Researcher: The target is the growth inhibitor PemK from Rickettsieae: MDKIEIKKGDIVVCVLSGDYGKPRPAVVIQSNSLNKTLASILVCPITTYLINTAIYRLLLTPTELNGLKSQSCIMVDKINAISIDKIDTKIGKLSFDEIIELNKALKYCQDLD

The starting antibody Fv, numbered sequentially along each chain, is: VH: QVQLVQSGAEVKKPGASVKVSCKGSGYIFRYSPVHWVRQAPGQRLEWIGEIIPINGTTYYNQKFKGRVTLTVDISASTAYMELSSLRSEDTAVYYCARIPDYDEETDGFDVWGQGTLVTVSS VL: DVVMTQSPLSLPVTPGEPASISCRSSQSLLNEYDIYALNWYLQKPGQSPQLLIYGASIRASGVPDRFSGSGSGTDFTLKISRVEAEDVGVYYCMQNLDYSATFGQGTKVEIK

Here is the predicted structure of the unmutated complex.
């Protein structure tokens, strides 16, 4: 199988812990400079459970660019490091505006700046 | 439109094996974990195990102690459960059920097969 | 192992009246994603089980709104606001917290 090139803001399908082992989308949050040298990648899971409007649960509306089919949110507080081998496919990517909001949420959750 | 169709009823002798098939249609098979559940006459539902088609990972109820094997054929959209060293207490209806894929707004075992009666008699 | 205990095990009902089924787990069912790993199923006579509620409180597609789920931690309840004749069967709660699943004993609902 051909190697998938992965960049920050990409939405990939992968298997994370929990939820029956069900494959789910996740957004890549790792620096592009690290993606070429590390065997692991940092991601935040995406879920259709729309719990609240908190900054750490960032709402995503389906678009052709992000490849989502249902109203979803990024679980910005649930950062995971996974083996790059656990990524099945890339289904889309975040827009420029969505990356801006993601970065604000990541800074908030980690008390940066 | 999402369906799971199981193979037909089986009659087996103690010590034999049985392999039940479960063919899925109307959804992306590789993204939906498949679970197996049985129900002996008059008994509660009992979980047997799970297989995740995308990578072939399996989880088993320890009660079956290596007697059960779950497999998939992704190209045929079919899951299989094989139970070996059959005993009379394995007489039950065996169900397959799926977890919907990540694109659906539901969860849980939302679609079940029709059940396969396996009778183990001496 | 997570133990699931249902109450009552038999529930005779009169159509049009409410019904309530309790389910208790031996440990919290809140998973690491802040979702309760608790589902409710109905098995009508001679049929495969059908999903009613997932995530403790979310109705599955096509399930009438007379069915509702509630609860948290270890204590969960299924309510039927007005029982209909077609609601007879065995109701099961199920947990699926850690790559395994456990069903309760079942509650047989029947018309008295």

None of these binders has been made or tested, so all structures and outcomes are predictions.

The first trial is VL I35P, in CDR-L1, where isoleucine rests against target Y49. Should it go into affinity maturation?

Modeller: No, it is predicted to undermine binding. No reliable pose emerges, so the new contacts are unknown. Proline may distort the loop.

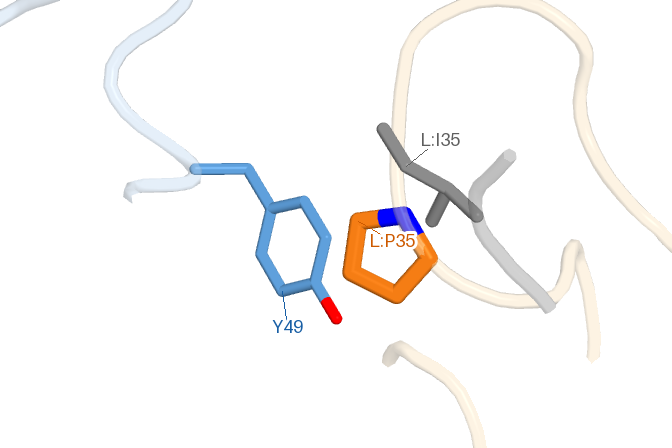
VL I35P beside target Y49, with the old side chain gray, the new one orange and target residues blue. Dashes in these pictures mark polar contacts in a single prediction; the text counts only contacts that most of the models share.

Researcher: VH P100, in CDR-H3, hydrogen-bonds through its backbone to target K22. Is P100D an upgrade?

Modeller: No, it is a predicted downgrade. The pose is again uncertain, but proline's rigidity may help shape this loop.

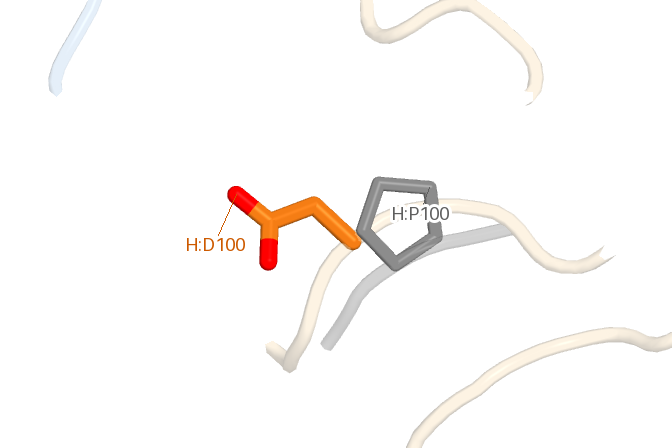
VH P100D, with no target residue near enough to show.

Researcher: VH R30, in CDR-H1, forms a salt bridge with target D88. How would binding shift with R30L?

Modeller: Predicted binding stays level, so arginine remains. Leucine makes no lasting contact, and several contacts rearrange elsewhere. The bridge appears dispensable.

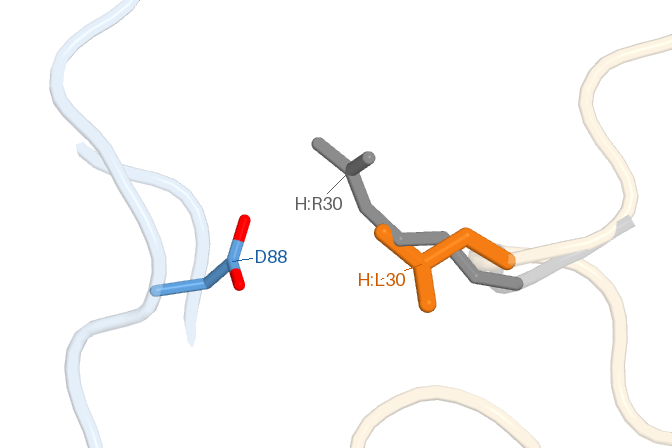
VH R30L with target D88.

Researcher: VH E105, in CDR-H3, lies against target S70. Should E105D go forward?

Modeller: Yes, it is predicted to boost binding and becomes the current lead. Aspartate forms a salt bridge with target R24, packs against and hydrogen-bonds to T47, and makes a backbone hydrogen bond to T48. Neighbouring VH E104 gains a backbone bond to target K22. The shorter side chain seems to fit the same charge into a better site.

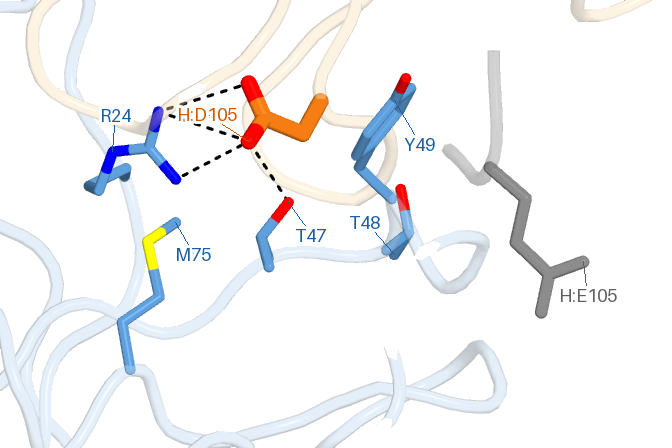
VH E105D, with the old binder overlaid on the new pose, near target R24, T47 and T48.

Researcher: VL Y33, in CDR-L1, touches target G18, D19, R24, P45 and M75, and hydrogen-bonds to D19. Does Y33F improve on the current lead?

Modeller: No, modelled binding falls. Phenylalanine keeps only target R24 and M75, and VL D34 loses its salt bridge to target K78. The hydroxyl may help seat the loop in this design.

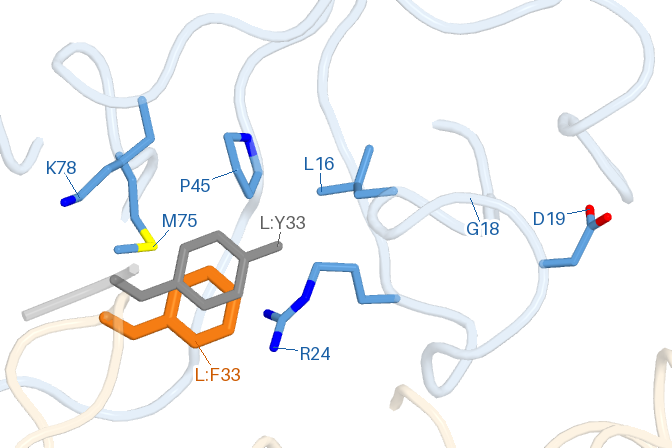
VL Y33F among target D19, R24, M75 and K78.

Researcher: VH I99, in CDR-H3, packs against target K22. What would I99S do to binding?

Modeller: Little change is expected, and the current lead stands. Serine only grazes that lysine, suggesting that the bulkier side chain contributes little.

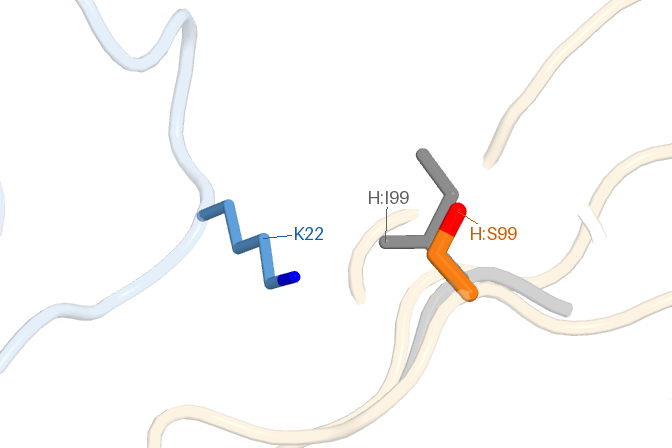
VH I99S with target K22.

Researcher: VH D107, also in CDR-H3, has no stable target contact in the current lead. Is D107N worth including?

Modeller: Yes, predicted binding improves, and it joins VH E105D in the current lead. Asparagine merely brushes target K22, so contacts don't explain the gain. Removing a charge from this acidic loop might ease repulsion.

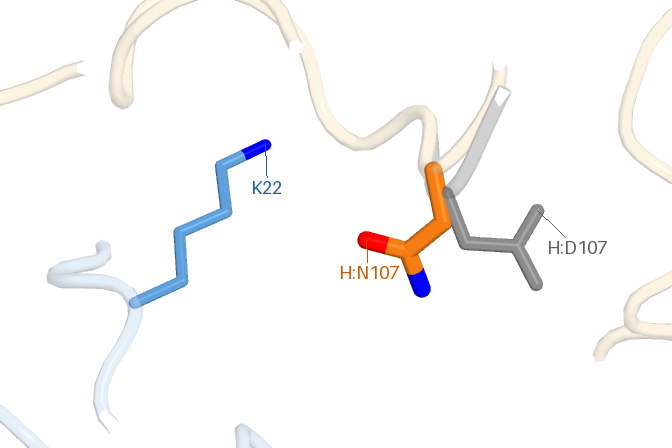
VH D107N with target K22.

Researcher: VL E32, in CDR-L1, makes a backbone hydrogen bond to target K78. Is E32I a step up?

Modeller: No, it is a predicted step down. The backbone bond survives, but neighbouring VL Y33 loses target R24 and trades its hydrogen bond with D19 for one with the S17 backbone. A branched, hydrophobic neighbour may displace the tyrosine.

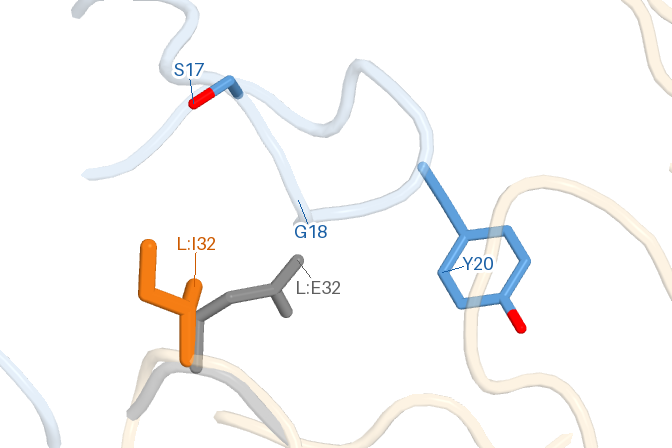
VL E32I near target S17, G18 and Y20.

Researcher: VH D103, in CDR-H3, packs against target K69 and forms a salt bridge with it. How would binding respond to D103E?

Modeller: It is expected to weaken. Glutamate still touches the lysine but loses the bridge, probably because the extra methylene misplaces the charge.

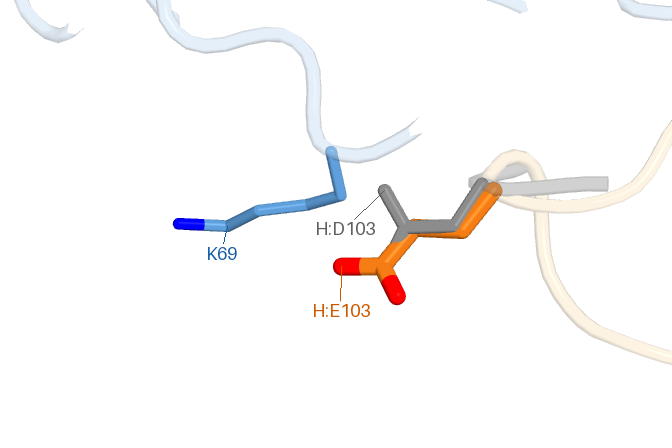
VH D103E with target K69.

Researcher: VL D34, in CDR-L1, forms salt bridges with target R57 and K78, close to the acidic D77. Should D34W be taken forward?

Modeller: No, it is predicted to undermine binding severely. Tryptophan loses both bridges and makes only glancing contact with target Y49. Pairing with two basic residues apparently outweighs any repulsion from target D77.

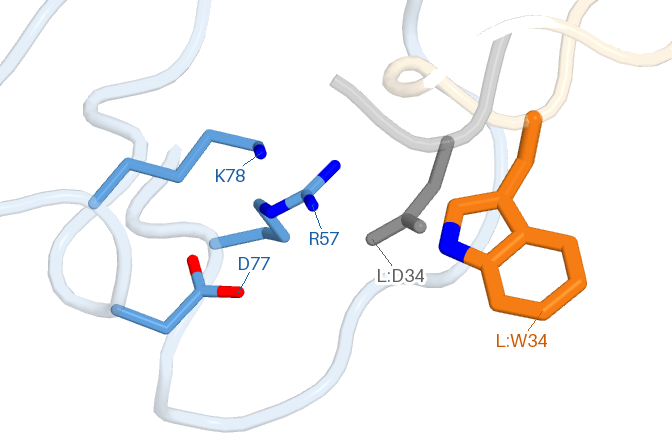
VL D34W with target R57, D77 and K78.

Researcher: VH D105 engages target R24, T47 and T48. Is D105T an upgrade?

Modeller: No, it is a large predicted downgrade. Threonine hydrogen-bonds to target T48 and touches Y49, but gives up the R24 bridge and the T47 contacts. Since glutamate also does worse than aspartate, this site seems to need both negative charge and short reach.

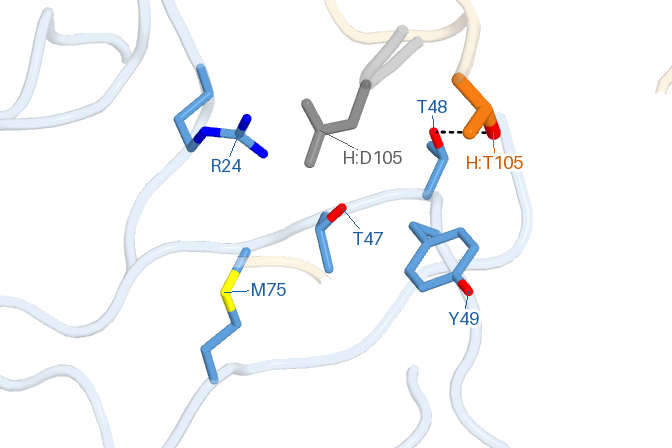
VH D105T with target R24, T47, T48 and Y49.

Researcher: Back at VL Y33, tyrosine spans target G18, D19, R24, P45 and M75. How would binding shift with Y33E?

Modeller: Computed binding weakens sharply. Glutamate gains a salt bridge with target R24 and still touches M75, but loses the other packing and puts a negative charge beside D19. One bridge apparently cannot replace the ring's broad contact.

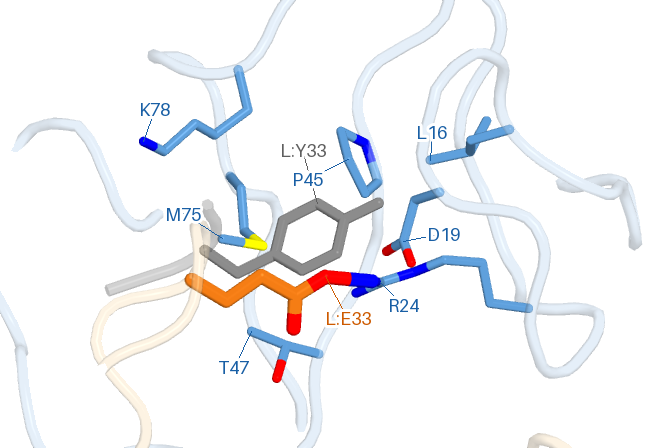
VL Y33E among target D19, R24, P45 and M75.

Researcher: VL I35 still leans on target Y49. Does I35F belong in the maturation round?

Modeller: No, it is predicted to hurt binding. Phenylalanine also reaches that tyrosine, while VH Y59 loses contact with target Y20. The cause is unclear, though isoleucine may simply fit better.

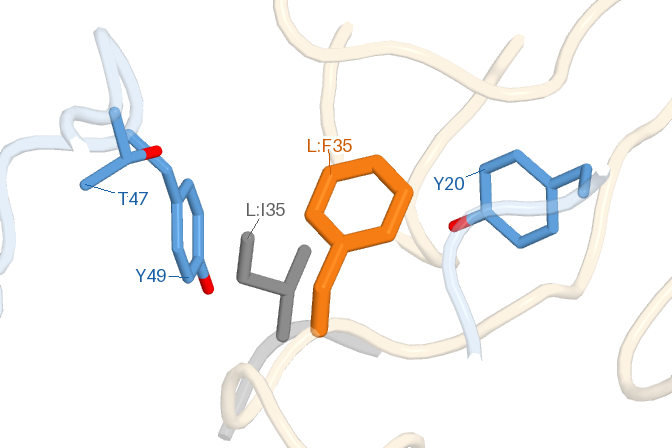
VL I35F with target Y20, T47 and Y49.

Researcher: VH I52, in CDR-H2, sits against target G21. Does I52V beat the current lead?

Modeller: No, it is a sideways move in the predictions and is not kept. Valine holds the same contact, and VL L97 gains a backbone bond to target Y20. Isoleucine's extra carbon seems unnecessary.

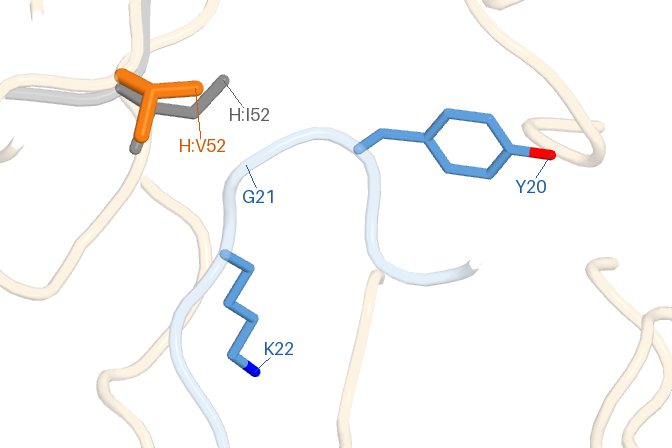
VH I52V beside target Y20, G21 and K22.

Researcher: VL Y99, in CDR-L3, packs against target Y20. Which way would Y99G move binding?

Modeller: It is predicted to strengthen, so this swap enters the current lead. Glycine scarcely reaches target Y20, while VH R30 loses its bridge to target D88 and VH T106 its backbone bond to target K22. These losses don't explain the gain. Glycine may relieve crowding or backbone strain.

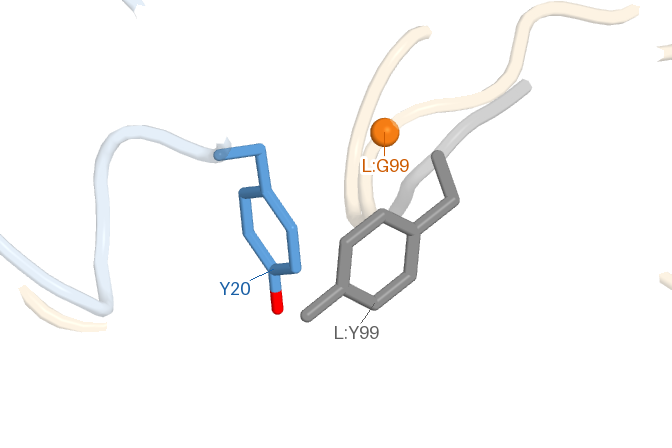
VL Y99G with target Y20.

Researcher: Next door, VL D98 touches and hydrogen-bonds to target Y20. Should D98S go in?

Modeller: It is optional, with predicted binding unaffected, and aspartate stays. Serine keeps the packing but loses the hydrogen bond. A new bond from VH Y59 to the backbone of target Y20 may compensate.

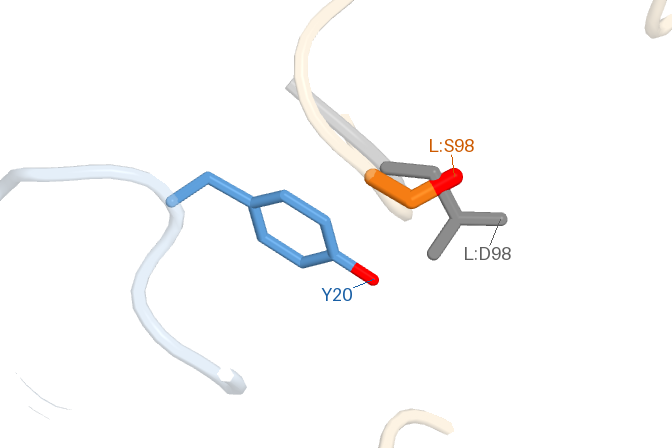
VL D98S with target Y20.

Researcher: VL Y33 retains its packing and its hydrogen bond to target D19. With VH D107N and VL Y99G now present, is Y33F an upgrade?

Modeller: No, this time it is a predicted sideways move, and tyrosine stays. Phenylalanine covers target L16, G18, D19, P45 and M75, and VL D34 keeps its bridges. The hydroxyl seems dispensable when the ring stays well seated without it.

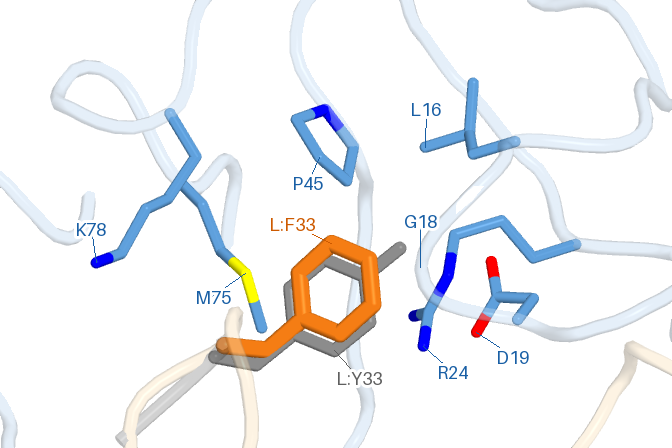
VL Y33F among target L16, G18, D19, P45 and M75.

Researcher: Which design is best overall?

Modeller: The one carrying VH E105D, VH D107N and VL Y99G. It is predicted to bind far better than the start, with a confidently modelled interface.

Its sequence is: VH: QVQLVQSGAEVKKPGASVKVSCKGSGYIFRYSPVHWVRQAPGQRLEWIGEIIPINGTTYYNQKFKGRVTLTVDISASTAYMELSSLRSEDTAVYYCARIPDYDEDTNGFDVWGQGTLVTVSS VL: DVVMTQSPLSLPVTPGEPASISCRSSQSLLNEYDIYALNWYLQKPGQSPQLLIYGASIRASGVPDRFSGSGSGTDFTLKISRVEAEDVGVYYCMQNLDGSATFGQGTKVEIK

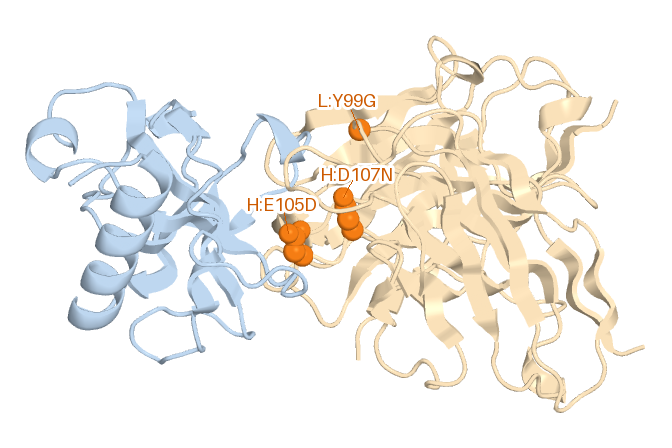
The final complex, with the target pale blue, the binder pale orange and side chains that differ from the start as orange spheres.

Researcher: What does this target want from a binder?

Modeller: The predictions favor well-placed aspartates: VH D105 at target R24 and T47, VL D34 at target R57 and K78, and VH D103 at target K69. They also favor an aromatic ring at VL 33 over target P45 and M75, with tyrosine more dependable than phenylalanine, and isoleucine at VL 35 against target Y49. VH P100 and VL E32 are best retained, perhaps for loop shape. VH Y31 and Y102 cover the target patch around V13, P23 and D88, though no swap probes them.

Neutral asparagine is preferred at VH 107 and glycine at VL 99, while VH 30, 52 and 99 and VL 98 tolerate the swaps tried. The predictions argue against lengthening or removing the key acidic side chains, placing an acid at VL 33 beside target D19, and putting proline or extra hydrophobic bulk into this stretch of CDR-L1.